# Design review: a minibinder against an Actinomycetes helix-turn-helix protein

The target is a helix-turn-helix domain-containing protein from Actinomycetes, or possibly one domain of it.

Target sequence: MSTTPTDVDLLDVDQAAKRLGTKPRFVRRLISERRIRFYRVGKFVRFHPDDLSAYIRQGQVDPIRPVARHQRGTTIYV

Starting design, 71 residues: SMYLAAVKARALAYIDRIWEIEAKGGKLNRGEIKEEDELNSFLIVNRIDIEQAQSEEEAEAILERVRAILQ

Backbone model:
Amino acid sequence: MSTTPTDVDLLDVDQAAKRLGTKPRFVRRLISERRIRFYRVGKFVRFHPDDLSAYIRQGQVDPIRPVARHQRGTTIYV
Amino acid sequence: SMYLAAVKARALAYIDRIWEIEAKGGKLNRGEIKEEDELNSFLIVNRIDIEQAQSEEEAEAILERVRAILQ
């Protein structure tokens, strides 16, 4: 069941930072580097919760599987 | 132009200085800007606008707005 954009309150910088688990200055840097979508609503800057969730998913790092010393496993850490 | 680039650089430096002062709890001339949300939005928007400015008049107007916060 999807919601429309109008069913969700937009977030300010402080609320966005809390959602990301970071500080407001980090969010301001994301904006300046154009690494996150945001909206200008009059003179205010706002964020949609889905865009914050998408940013979080972009930073996903999966756990690595243990490899035996005597087996050939290929894991690239670059 | 070199003048336009210089105005942009100064405006960006003032924006960075405002962030530094705010972080230390220092005094800013906020005028009608009463909340942190308003200050954050003001600085973010003016940083974007100065980076995209194509005319000296526009860049100078932005510079003057951000300079006023430091008074």

The site on the target spans helix residues V13, D14, R28, I31 and S32, strand residues R40, F44, V45 and R46, and loop residues D12, R34, F38 and K43. The starting binder meets it mainly through helix 2, with W19 reaching in from helix 1. All structures and binding effects here are computed predictions, and experiments might show otherwise. Each variant is made from, and compared with, the working design, meaning the best one so far.

## Helix 2 along the target's strands and helices

The first variant substitutes E to Y at position 38, where the glutamate rests against target F44. The prediction classes it as affinity-reducing, and the starting design stays. No reliable pose emerges, so contacts cannot explain the result, but an aromatic neighbor is apparently not enough to favor tyrosine.

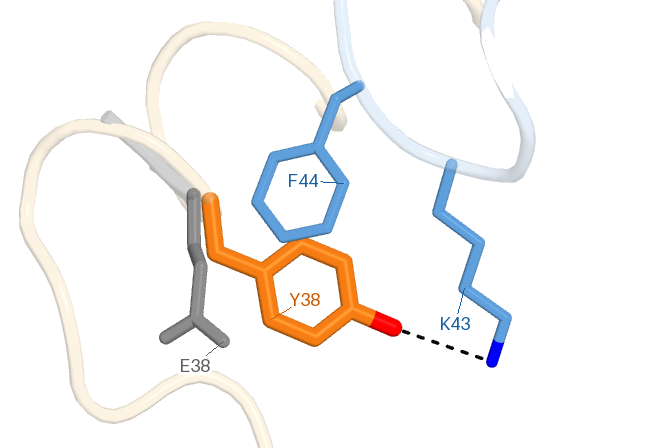
E to Y at position 38 near target K43 and F44, with the old side chain gray, the new one orange and target residues blue. The close-ups each come from a single predicted structure, whose polar contacts are dashed; the text counts only contacts that most of the models share.

Next come N to Y at position 40 and V to E at position 45. The asparagine touches target V13 and hydrogen-bonds to target R28, while the valine lies against target R40. Predicted binding deteriorates sharply, and neither substitution is kept. The binder's placement is uncertain; crowding by the ring or partial burial of the new charge could be responsible.

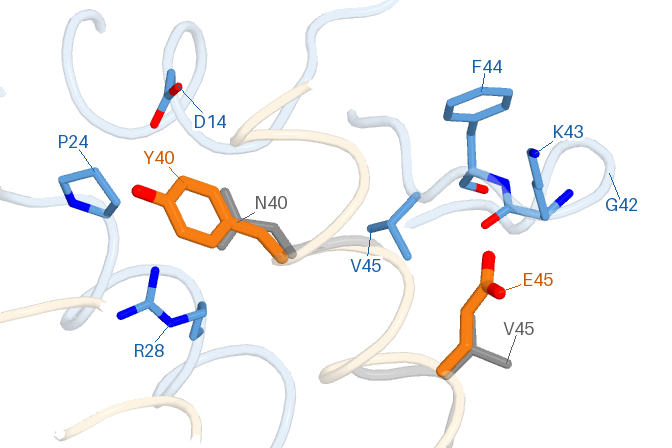
N to Y at position 40 and V to E at position 45, laid onto the earlier pose, with target D14, P24, R28 and G42 through V45.

D to N at position 37 neutralizes an aspartate that forms a salt bridge with target R46 but also presses against the like-charged target D12. Introduced into the binder, it compromises the predicted affinity and is dropped. There is no dependable pose, though the result suggests that the salt bridge is worth more than relief from the repulsion.

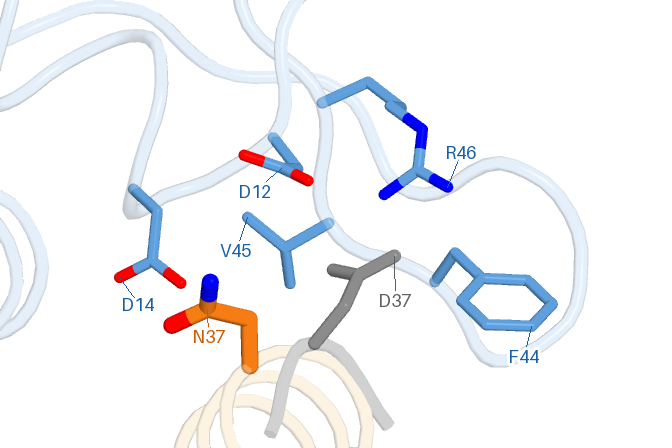
D to N at position 37, laid onto the earlier pose, with target D12, D14, F44 and R46.

I to V at position 48 trims one carbon from a side chain that contacts target F38. This variant is classed as strongly affinity-reducing in the prediction and is set aside. Its bound arrangement is unresolved, but valine may be too short to reach the target.

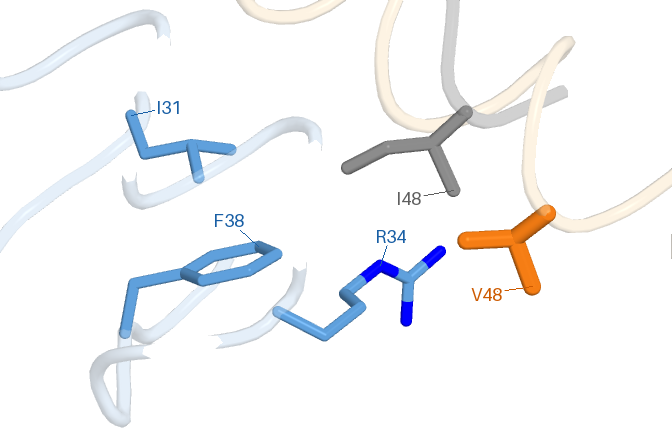
I to V at position 48, with target I31, R34 and F38.

Another variant pairs E to S at position 36, which only grazes target D14, with V to D at position 45, against target R40. Modelled binding falls far below that of the working design, which stays. No trustworthy pose is available. Aspartate is a plausible cause, being costly to bury and poor at forming helices, but this pair does not separate the two effects.

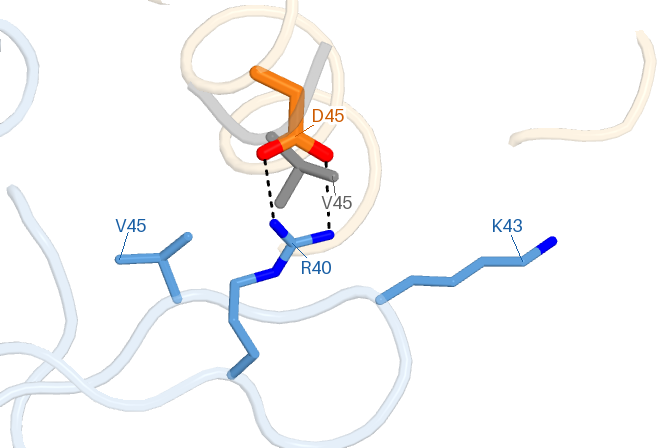
V to D at position 45, with target R40, K43 and V45.

I to Q at position 48 replaces the isoleucine on target F38 with a longer, polar side chain. The predicted affinity improves, and Q48 enters the working design. The glutamine hydrogen-bonds to target R40. Taken with the valine result, this suggests that the position rewards reach, especially with a tip that can accept a hydrogen bond from arginine.

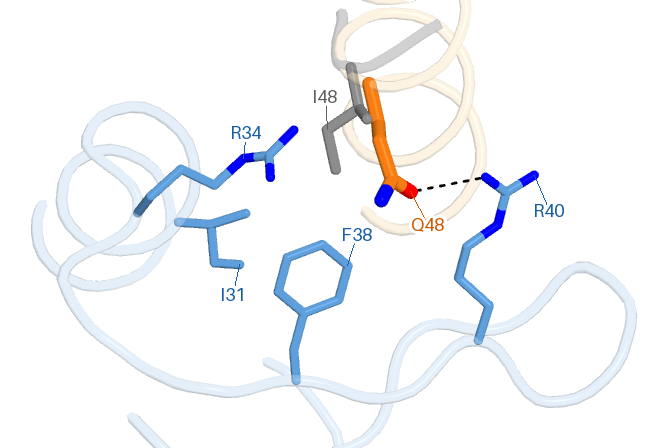
I to Q at position 48, with target I31, R34, F38 and R40.

R to T at position 47 changes the residue lying against target S32. It is predicted to be strongly affinity-reducing, so the arginine stays. Threonine makes no lasting contact with the target, probably because its short, beta-branched side chain cannot span the gap.

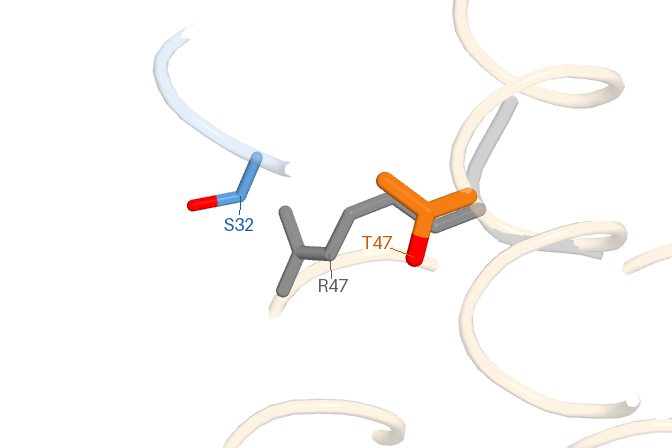
R to T at position 47, with target S32.

N to Q at position 40 lengthens by one methylene the amide side chain that sits by target V13 and R28. Computed binding deteriorates greatly, and asparagine is retained. The variant cannot be placed with confidence. Since the functional group is unchanged, limited room is a reasonable inference, and it would also fit the earlier tyrosine variant at this position.

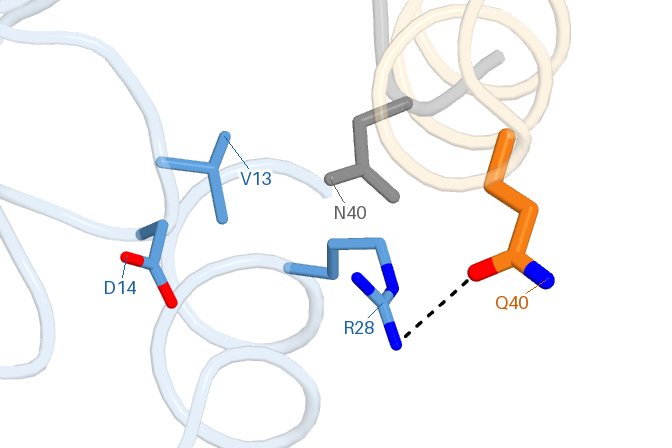
N to Q at position 40, with target V13, D14 and R28.

D to I at position 37 puts a hydrocarbon where aspartate touches target D12 and F44 and pairs with target R46. The expected affinity is severely compromised, and the substitution is dropped. No clear pose results. Both asparagine and isoleucine give up the negative charge, pointing to the salt bridge as the likely common loss.

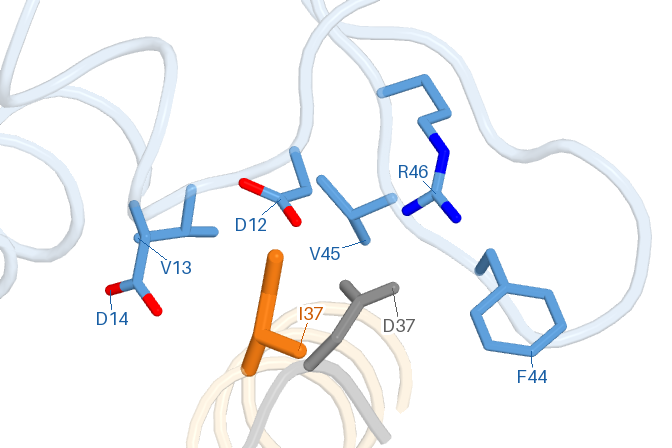
D to I at position 37, laid onto the earlier pose, with target D12 through D14 and F44 through R46.

## Around target R28 and S32

A to D at position 23 adds a charge to helix 1, where alanine has no consistent target contact. The prediction classes it as affinity-enhancing, and D23 is carried forward. The aspartate forms a salt bridge with target R28, while binder N40 loses its contact with target V13 in this model. The new charge pair appears to outweigh that loss.

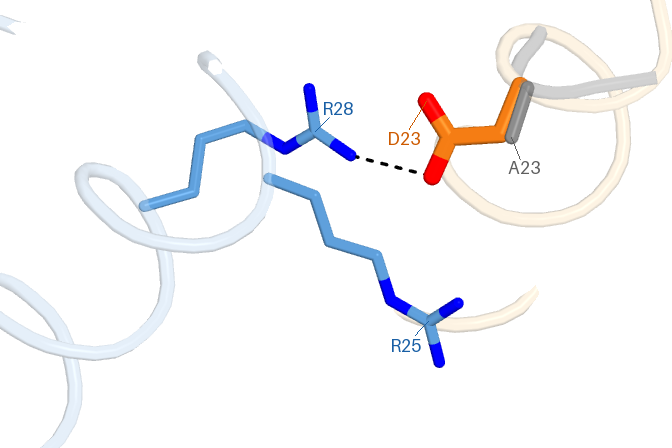
A to D at position 23, with target R25 and R28.

The next variant combines E to S at position 35, a loop residue with no regular target contact, and R to L at position 47, against target S32. Predicted binding improves, and both join the working design. The serine makes no stable contact either, while leucine keeps the contact with target S32 that threonine loses. Leucine suits a helix and may supply the packing without bringing positive charge to an arginine-rich surface, although neither substitution can be credited alone.

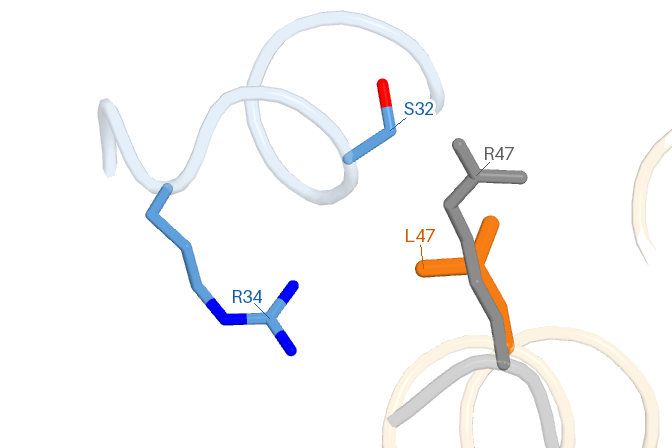
R to L at position 47, with target S32 and R34.

## The contacts at target R28, R40 and D14

W to D at position 19 comes with D to Q at position 49. The tryptophan lies against target R28, and binder D49 forms a salt bridge with target R40. Together the substitutions compromise the predicted affinity, and neither is kept.

Binder D19 touches target R25 and pairs with target R28, but binder Q49 only brushes target R40. Elsewhere, binder D23 loses its bridge to target R28, and binder L47 leaves target S32. Binder K8 gains a hydrogen bond to the backbone of target S32, while target R28 gains a hydrogen bond with binder N40 and a contact with binder L43. The new contacts seemingly do not repay those given up.

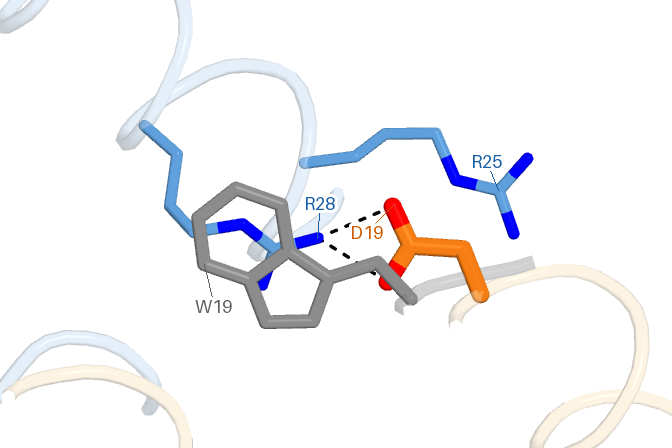
W to D at position 19, with the old binder laid onto the new pose beside target R25 and R28.

V to D at position 45 now appears alone, again replacing the valine against target R40. It is classed as strongly affinity-reducing in the prediction, and valine stays. Although the pose is unreliable, this substitution suffices for a large loss without any change at position 36. A nearby arginine does not guarantee that an acid will fit, perhaps because this spot needs nonpolar packing.

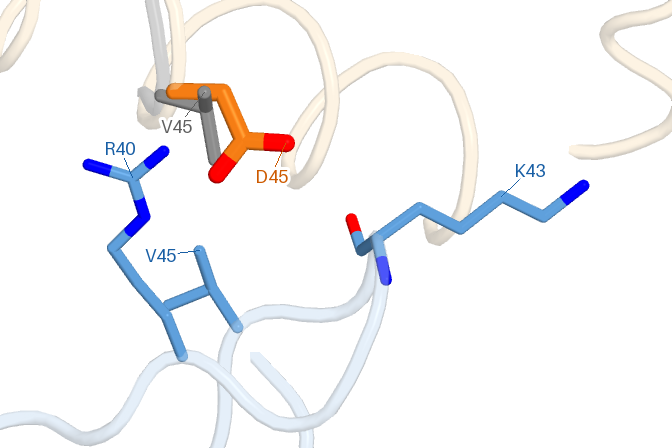
V to D at position 45, laid onto the earlier pose, with target R40, K43 and V45.

W to Y at position 19 changes the aromatic ring against target R28. Modelled binding deteriorates, so tryptophan remains. Tyrosine still contacts the same arginine, but the larger indole probably offers more surface and a better cation–pi partner.

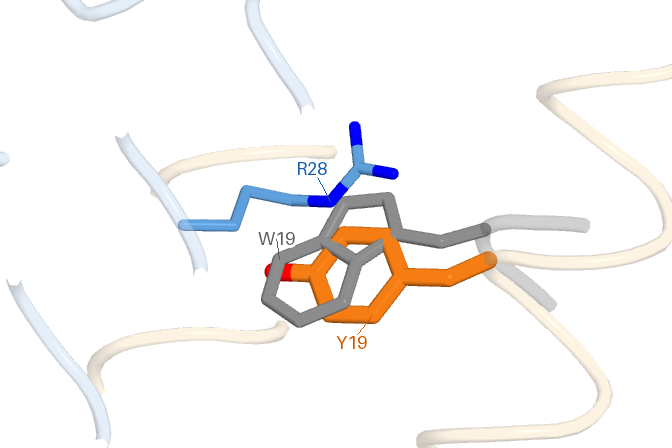
W to Y at position 19, with target R28.

N to E at position 40 is paired with I to V at position 44. In the working design, the asparagine again touches target V13, and the isoleucine sits among target I31, F38 and V45. The pair gives a much lower predicted affinity and is discarded. Yet both positions keep their partners, and binder E40 and E22 each gain a salt bridge with target R28, so the contacts do not explain the loss. Glutamate may be too long, as glutamine seems to be, or valine may fill the hydrophobic patch less well.

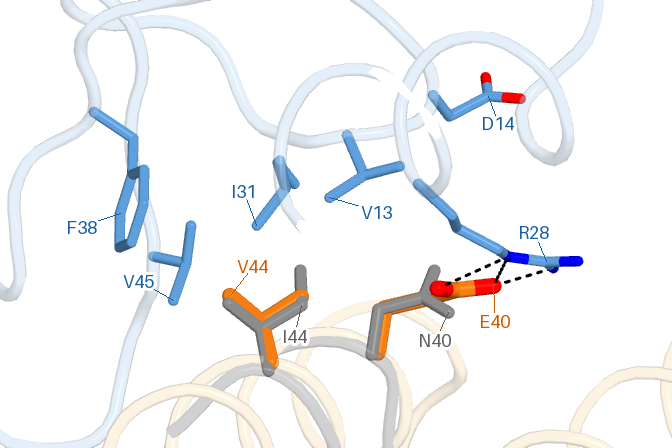
N to E at position 40 and I to V at position 44, with target V13, D14, R28, I31, F38 and V45.

E to D at position 36 shortens the acid that skims target D14. The prediction is roughly affinity-neutral, and the working design keeps glutamate. The aspartate sits near the like charge of target D14 at little apparent cost, possibly because water screens this edge of the interface.

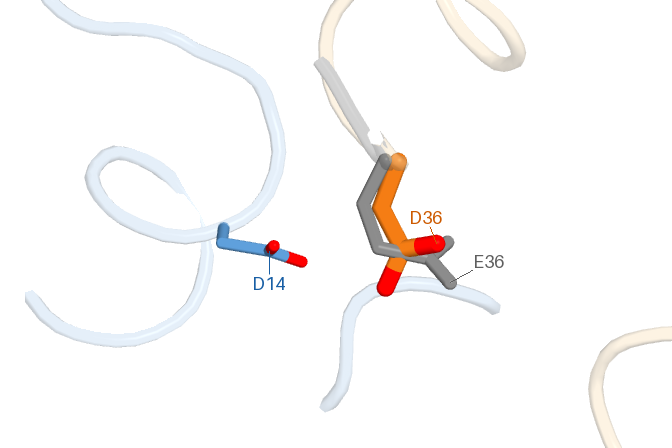
E to D at position 36, with target D14.

V to Y at position 45 accompanies Q to E at position 48. The valine contacts target R40, while the glutamine hydrogen-bonds to that arginine and now also touches target F38. Predicted binding deteriorates, and neither is adopted. The tyrosine lies against target R40, K43 and V45 and hydrogen-bonds to the backbones of target G42 and F44. The glutamate stays on target F38 and forms a salt bridge with target R40, while binder E36 comes close to the like-charged target D14. These mostly favorable contacts do not account for the result; strain or the cost of stripping water from polar groups may offset them.

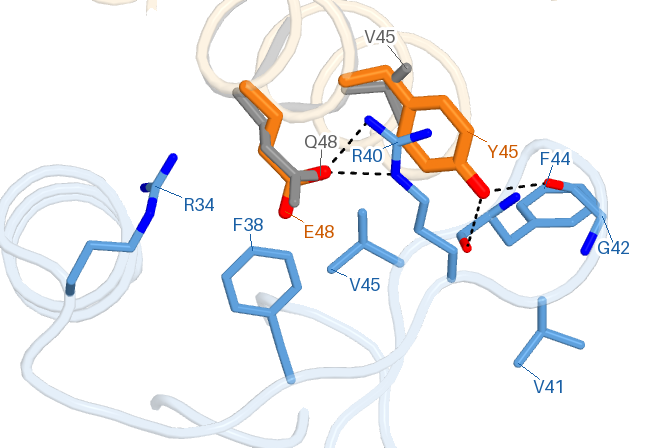
V to Y at position 45 and Q to E at position 48, with target R34, F38, R40, G42, F44 and V45.

## The whole interface

The best design overall carries A to D at position 23, E to S at position 35, R to L at position 47 and I to Q at position 48. It is predicted to bind far better than the start, and its interface is modelled with confidence.

Final sequence: SMYLAAVKARALAYIDRIWEIEDKGGKLNRGEIKSEDELNSFLIVNLQDIEQAQSEEEAEAILERVRAILQ

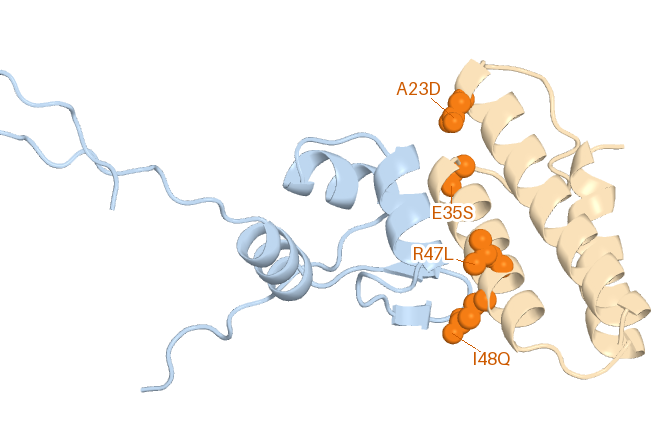
The final complex, with the target pale blue, the binder pale orange and side chains that differ from the start as orange spheres.

The predictions favor a helix with a compact center, flanked by acids that meet the target's basic residues. At the center, binder I44 covers target I31, F38 and V45, and binder S41 touches target F44 and hydrogen-bonds to the backbone of target V45, though neither is varied alone. Around them, the preferred binder residues are a short amide at 40, a small nonpolar side chain at 45, one with enough reach for target S32 at 47, such as leucine, and a long hydrogen-bond acceptor, glutamine, at 48.

Among the charges, the favored design pairs binder D37 with target R46, binder E38 with target K43, binder D49 with target R40 and binder E51 with target R34. Target R28 is best served by a large aromatic at binder position 19 together with an acid at 23. The predictions disfavor removing the acids at 37 or 38, enlarging 40, placing an acid at 45, and putting short, branched residues at 47 or 48. They also give no automatic reward for extra salt bridges, especially when existing packing is altered to make them.